Shaping a nanobody against a clan AA aspartic protease

The surface this nanobody covers is made mostly of loops, with charged side chains scattered around hydrophobic ones and a stretch of helix nearby. It belongs to a clan AA aspartic protease from a Bacteroidota bacterium. All structures and binding effects described here are computed by a structure prediction model, not measured in a laboratory.

Target sequence: MFSKRTSINIQMLTIEDDGLHLIVDSEVNGKPCRLLIDTGASRTVFDQNRIFIFIKEGELEQHDKLSTGLGTDSMPTSSTSLSNFNIGELKIENFHAILLDLSHVNASYEKMGYSQIDGVLGSDVLNEYNAIIDYKKRKITLSKKKKK

Starting nanobody: DVQLVESGGGLVQAGGSLRVSCAASGRTSSIHAMGWFRQAPGKEREFVAAILLILKNTYYADSVKGRFTISRDSAKNTVYLQMNSLKPEDTAVYYCAAAFNFDVETLARADGYDYWGQGTQVTVSS

Backbone model:
Amino acid sequence: MFSKRTSINIQMLTIEDDGLHLIVDSEVNGKPCRLLIDTGASRTVFDQNRIFIFIKEGELEQHDKLSTGLGTDSMPTSSTSLSNFNIGELKIENFHAILLDLSHVNASYEKMGYSQIDGVLGSDVLNEYNAIIDYKKRKITLSKKKKK
Amino acid sequence: DVQLVESGGGLVQAGGSLRVSCAASGRTSSIHAMGWFRQAPGKEREFVAAILLILKNTYYADSVKGRFTISRDSAKNTVYLQMNSLKPEDTAVYYCAAAFNFDVETLARADGYDYWGQGTQVTVSS
């Protein structure tokens, strides 16, 4: 059975010495959400500083120990469940979101006069939905994998 | 297709400072994380610090936090490790590592990195 496809415009931003950043607009729990596309990020993550735009405080799940061996001063790992995570016509329910501090990358955006990002769209979602990034057309296309 | 060259190692007295550098060349646009590991004689290689190149987050082993700072000069494709308040137990060969993909759960693990430099010796005398 074949799945539907959705194509979404991407915004291309030049960030100082970091080159070209690709941004896709999405929707989380009915709110607009800006995502940086990062094929090098294994996990889709959301900014711990901005997550309460989308969820209530009691919806966080804290992880006290770091499975990576990183020091606690780096950051405790947090997560939450996003009831609705929509990218174009793609609708993902109950998405398990990892939280990271994105204040450093957002400081670069702010310095350049760009709107901040709310999260990073990583390889977990990109691979799951067969992402095609088209630089010429300035689009990302997502589709569901074929089911048996 | 990525080469990493460390430099800046040497001999320093306890309490002193040293800055080591890692220059990346080749297909550097595909690198998303870089890190420093160290290995003292008779010990396993251990994590020191890491930096995410796009997101700019930094991470440190507990043993070096507050004393070491990792930073990046993107114009030169170079990552630095500033080592302050050095102790004799910091004596090791320091290795630069780079990864095409990052996962915060593997940043402190050597098997999370795809390319390695040949190392630079740091010796801290008492």
């Amino acid at each position: 059975m074949f799945s539907k496809r959705t194509s979404i415009n991407i915004q291309m931003l030049t960030i100082e010495d970091d080159g070209l950043h690709l941004i896709v607009d999405s929707e989380v729990n009915g709110k607009p959400c800006r995502l940086l596309i990062d094929t090098g990020a294994s996990r889709t993550v959301f900014d711990q500083n901005r997550i309460f735009i989308f969820i209530k405080e009691g919806e966080l799940e804290q992880h006290d120990k770091l499975s990576t061996g990183l020091g606690t001063d780096s950051m405790p790992t947090s997560s939450t469940s996003l009831s609705n995570f929509n990218i174009g016509e793609l609708k993902i329910e109950n998405f398990h979101a990892i939280l990271l501090d994105l204040s450093h990358v957002n400081a670069s955006y702010e310095k350049m006069g760009y709107s901040q990002i709310d999260g990073v769209l990583g390889s977990d979602v990109l691979n799951e939905y067969n992402a095609i990034i088209d630089y010429k057309k300035r689009k990302i296309t997502l589709s569901k994998k074929k089911k048996k | 297709d990525v080469q990493l060259v460390e430099s800046g190692g040497g001999l320093v007295q306890a309490g002193g400072s040293l800055r080591v550098s890692c220059a990346a060349s080749g297909r550097t646009s595909s690198i998303h994380a870089m890190g420093w590991f160290r290995q003292a004689p008779g010990k396993e290689r251990e994590f020191v610090a890491a930096i995410l190149l796009i997101l700019k987050n930094t991470y440190y082993a507990d043993s070096v936090k507050g004393r070491f700072t990792i930073s990046r000069d993107s114009a030169k494709n170079t990552v630095y490790l500033q080592m302050n308040s050095l102790k004799p137990e910091d004596t090791a060969v320091y290795y630069c590592a780079a990864a095409f993909n990052f996962d915060v759960e593997t940043l402190a693990r050597a098997d999370g990195y795809d390319y390695w430099g040949q190392g630079t010796q740091v010796t801290v005398s008492s």

Numbering runs sequentially along each chain, without an antibody scheme. Each mutant is built on and compared with the reference, the best design up to that point.

1. Y59->R with D103->Q is predicted to be very damaging. In CDR2, arginine keeps the tyrosine's contact with target L70 and adds a hydrogen bond to target T68. In CDR3, glutamine still rests on target S42 but loses the salt bridge to target R43. That missing charge pair is a plausible cause, though the two mutations cannot be separated here. The starting design remains the reference.

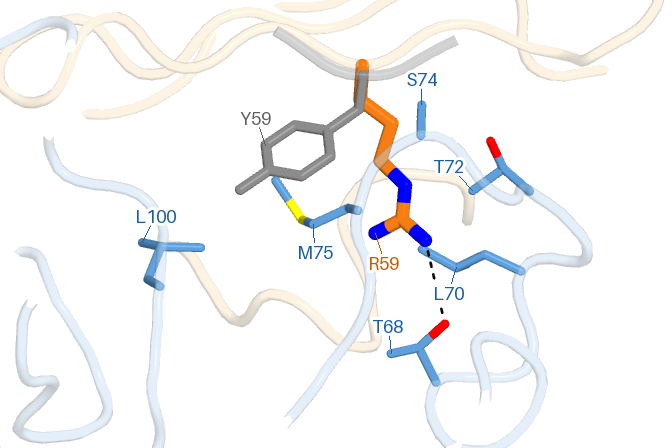
Y59->R near target T68, L70 and M75, with the old side chain gray, the new one orange and target residues blue. Dashes in these pictures mark polar contacts in a single prediction; only those that persist from model to model count as bonds in the text.

2. The E105->L mutant is expected to be a stronger binder. This CDR3 position trades a salt bridge with target R43 for packing against target R43 and T77, and binder D103 now packs against that arginine too. Arginine has a hydrocarbon stem beneath its charged tip, which may explain why leucine suits the site. This mutant becomes the reference.

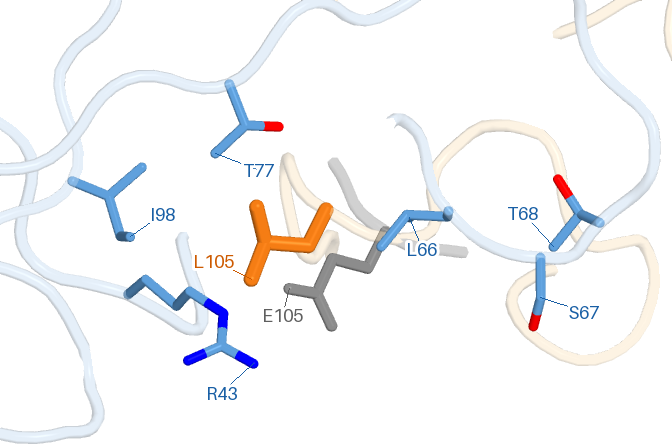
E105->L with target R43, L66, T77 and I98.

3. F102->N, in CDR3, is expected to give a much weaker binder. The backbone hydrogen bonds to target G40 and S42 survive, as does contact with target A41, but packing on G40 disappears. Glycine has no side chain and leaves its backbone exposed, a surface that a flat ring probably covers better than a small amide.

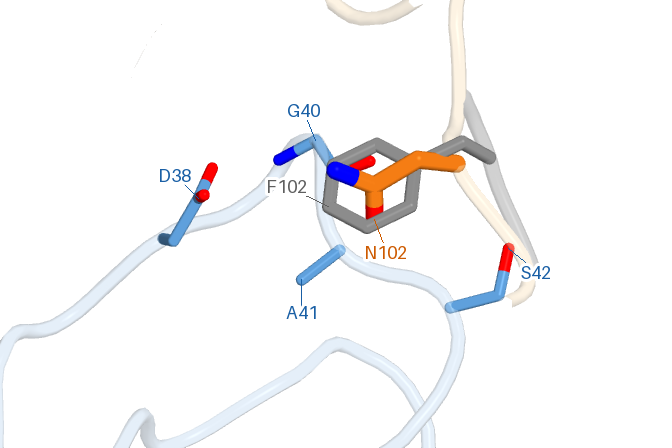
F102->N beside target D38, G40, A41 and S42.

4. Together, T106->D and A108->I are predicted to be tolerated, with no clear change. Binder position 106 only grazes the target before and after. The larger isoleucine reaches target T68 and L70, but binder D103 loses its packing on target S42, and binder L105 on target T77. These CDR3 gains and losses may cancel, and neither mutation is kept.

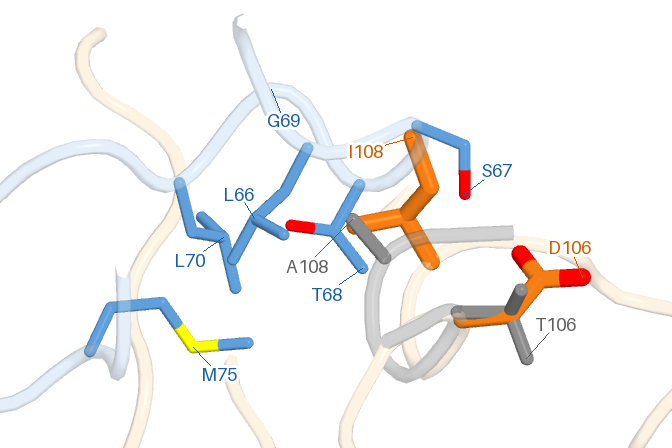
T106->D and A108->I near target T68, L70 and M75.

5. Pairing Y59->L with F102->Y is predicted to be advantageous. Tyrosine preserves the phenylalanine's contacts and adds a hydrogen bond to target D38, whose carboxylate is a natural partner for a hydroxyl. Leucine keeps position 59 against target M75 and also touches target S74, while binder L52 and N57 join in around the methionine. Either mutation could supply the gain, and both enter the reference.

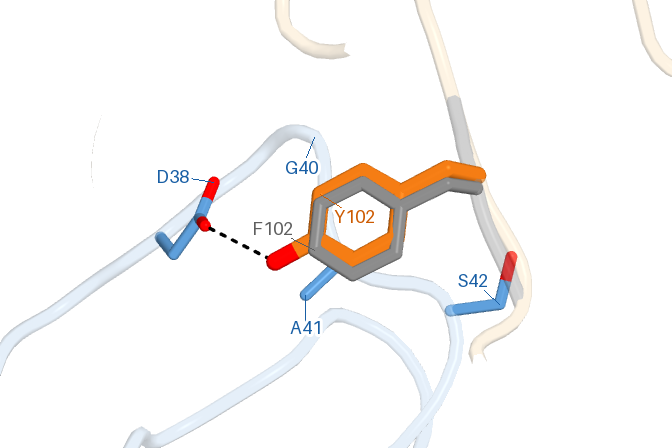
F102->Y with target D38, G40, A41 and S42.

6. Y102->N is predicted to be severely damaging. It gives up the hydrogen bonds to target D38 and S42 along with the packing on target G40. As in mutant 3, asparagine seems too small to stand in for a ring on this loop.

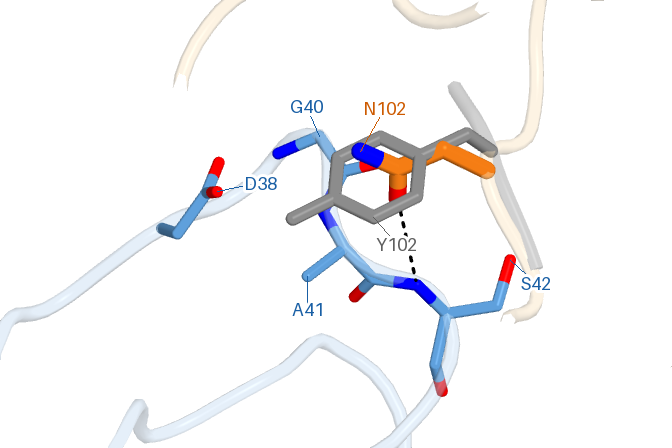
Y102->N alongside target D38, G40, A41 and S42.

7. With L52->F, the nanobody is expected to be a far weaker binder. This CDR2 side chain shifts from target M75 to target L100, and binder N57 and L107 also lose touch with the methionine. The bulky ring probably disrupts a cluster in which leucine fits snugly.

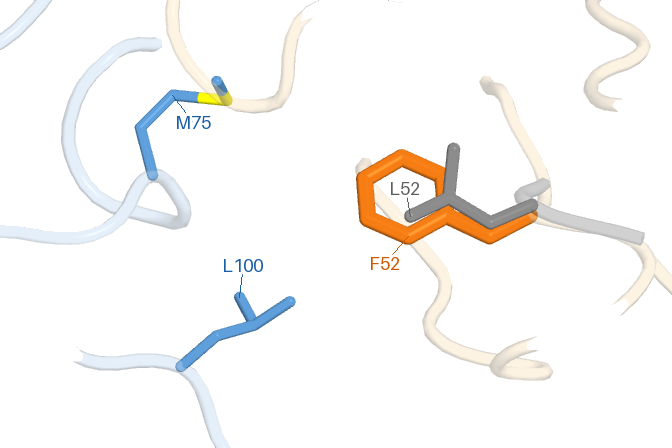
L52->F near target M75 and L100.

8. N101->S is predicted to be tolerated, leaving binding about level. Serine sits against target G40, which asparagine only brushed. Further along CDR3, backbone hydrogen bonds form with target D73 and M75, while the binder's framework loses contacts with target T72 and D73. The exchange appears even, and the reference stands.

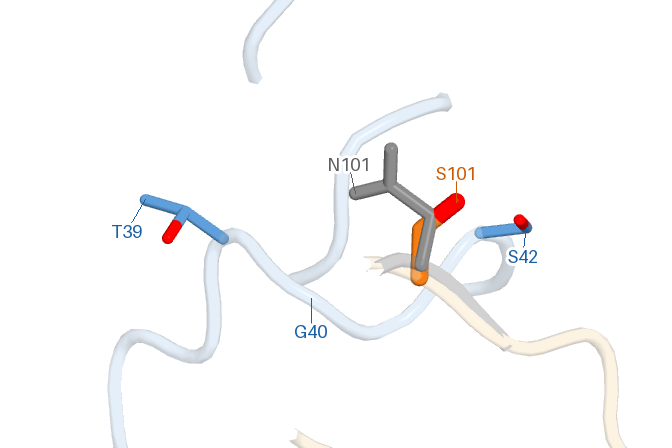
N101->S beside target T39, G40 and S42.

9. Combining I54->V and Y102->A is expected to make a much weaker binder. Binder position 54 makes only glancing contact either way. Alanine retains the backbone hydrogen bonds at 102, but neither covers target G40 and A41 nor reaches target D38. Given the asparagine mutants, the lost ring is the likelier cause, although this pair does not isolate it.

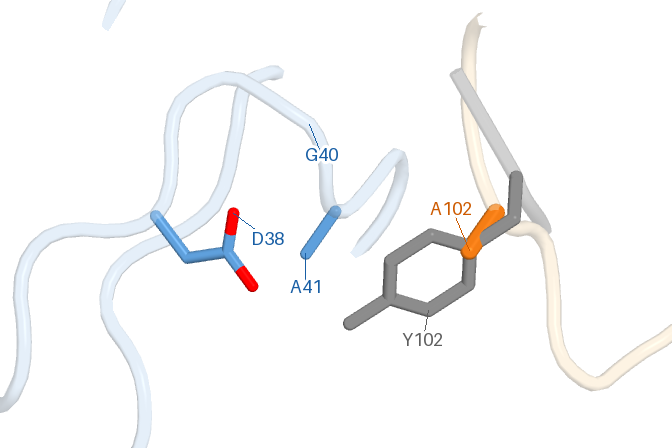
Y102->A with target D38, G40 and A41.

10. V104->N plus L105->M is predicted to be highly damaging. Asparagine swaps packing on target P76 for a backbone hydrogen bond to target M75. Methionine leaves target R43, L66 and P76 for target L70 and T77. Losing hydrophobic cover around the proline may matter, but the blame cannot be assigned to either mutation alone.

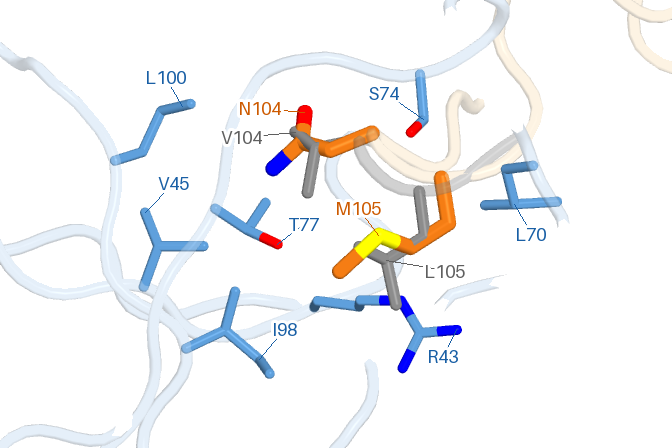
V104->N and L105->M among target R43, L70, S74 and T77.

11. The mutant carrying L52->I and D103->Y is expected to be a weaker binder. Isoleucine maintains contact with target M75. Tyrosine lies against target R43 and I98 but cannot form the aspartate's salt bridge. The new packing may fall short of replacing that charge, though the isoleucine could also contribute.

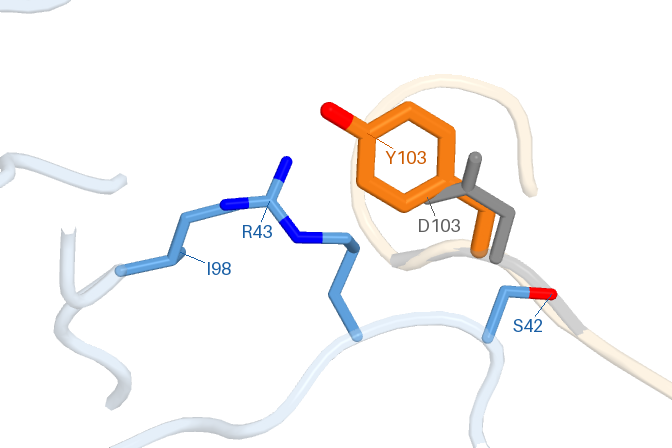
D103->Y near target S42, R43 and I98.

12. L105->F is predicted to be tolerated, with no real gain. The ring stays on target R43 and exchanges target L66 and P76 for L70, T77 and I98. There seems to be room here for more than one hydrophobic shape. The reference keeps leucine.

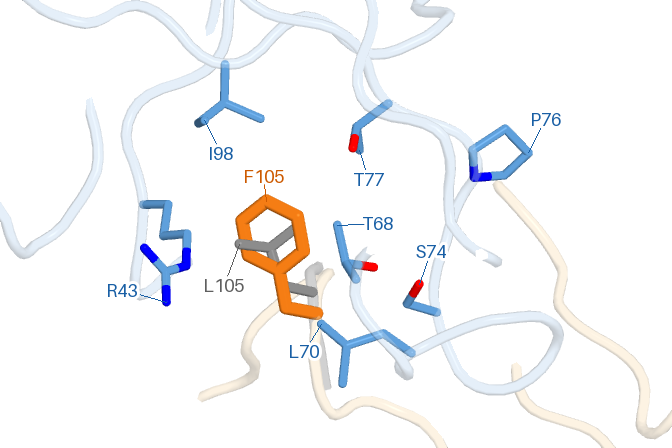
L105->F with target R43, L70, T77 and I98.

13. A far weaker binder is expected from Y102->I. The backbone hydrogen bonds hold, but packing on target G40 and A41 goes, as does the tyrosine's bond to target D38. Binder H32 bonds to that aspartate instead, without rescuing the design. Hydrophobicity alone looks insufficient at 102, perhaps because a branched side chain cannot lie flat like a ring.

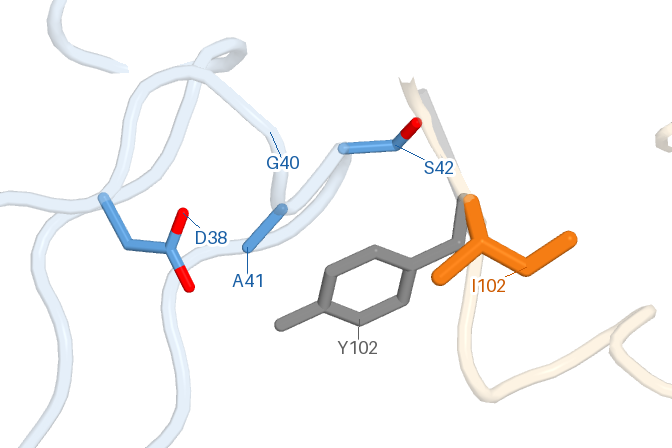
Y102->I beside target D38, G40, A41 and S42.

14. D103->A is predicted to be very damaging. Alanine loses the salt bridge and packing with target R43 and scarcely reaches target S42. With no accompanying mutation, this is direct evidence for the aspartate's importance, and it supports lost charge as an explanation for mutants 1 and 11.

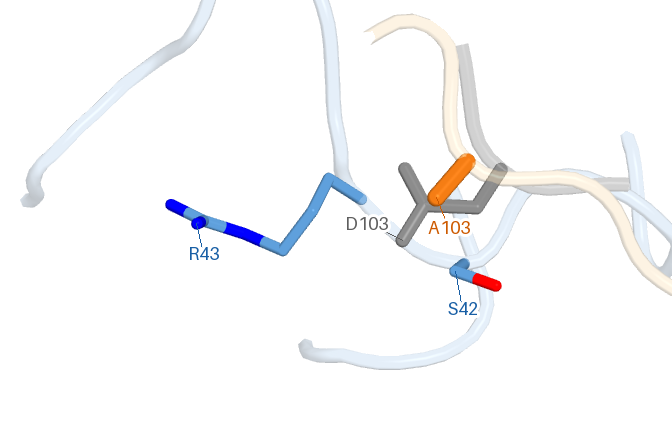
D103->A next to target S42 and R43.

15. D103->E together with T106->H is expected to yield a weaker binder. Glutamate keeps the packing on target S42 and R43 and the salt bridge, while binder position 106 has no lasting contact either way. These direct contacts do not explain the result. Nearby, binder V104 and L105 slip off target P76, so either mutation may have shifted CDR3.

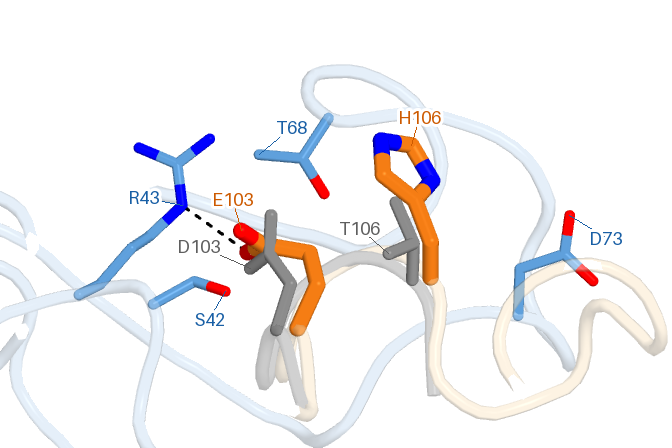
D103->E and T106->H with target S42, R43, T68 and D73.

16. L55->A is predicted to be damaging. This CDR2 leucine nestles against a hydrophobic patch formed by target L102, V105 and V120. Alanine only skims the area, presumably because its methyl group is too short to fill it.

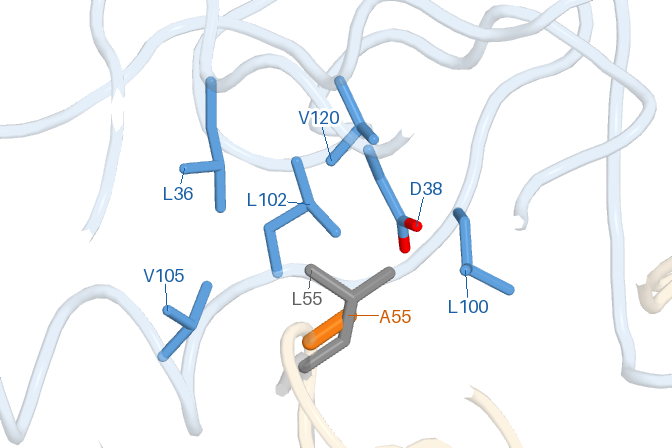
L55->A near target L102, V105 and V120.

17. The L55->F mutant is also expected to be a weaker binder. Phenylalanine covers the same patch and reaches target L36, but neighbouring binder K56 loses its hydrogen bond to target S108. Taken with the alanine result, this suggests a site sized for leucine, where extra bulk unsettles its surroundings.

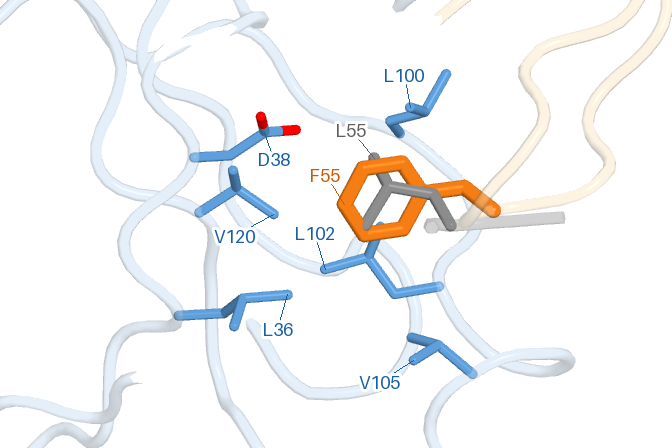
L55->F with target L36, L102, V105 and V120.

The best design overall is mutant 5, which carries Y59->L, F102->Y and E105->L. It is expected to be a much stronger binder than the starting nanobody, and its interface is modelled with confidence.

Final sequence: DVQLVESGGGLVQAGGSLRVSCAASGRTSSIHAMGWFRQAPGKEREFVAAILLILKNTLYADSVKGRFTISRDSAKNTVYLQMNSLKPEDTAVYYCAAAFNYDVLTLARADGYDYWGQGTQVTVSS

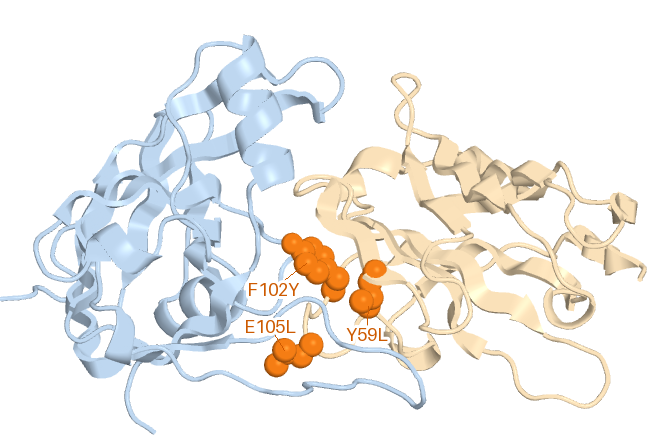
The whole final complex, with the target pale blue, the binder pale orange and the side chains from Y59->L, F102->Y and E105->L as orange spheres.

For this target, the predictions favor an interface carried by CDR3 and supported by CDR2. Binder position 102 needs an aromatic ring over target G40 and A41, with tyrosine also bonding to target D38. Target R43 is best served by aspartate at binder position 103 and a hydrophobic leucine or phenylalanine at 105. In CDR2, the favored design places leucines at 52 and 59 against target M75, and at 55 against target L102, V105 and V120.

The predictions argue against removing the ring at 102, neutralizing 103, putting a bulky ring at 52, or making 55 much smaller or larger. Framework contacts with target T72 and D73 look less important, since tolerated mutants lose them too. Extra contacts alone do not reliably improve predicted binding: the shape and charge of each side chain have to suit the patch it faces.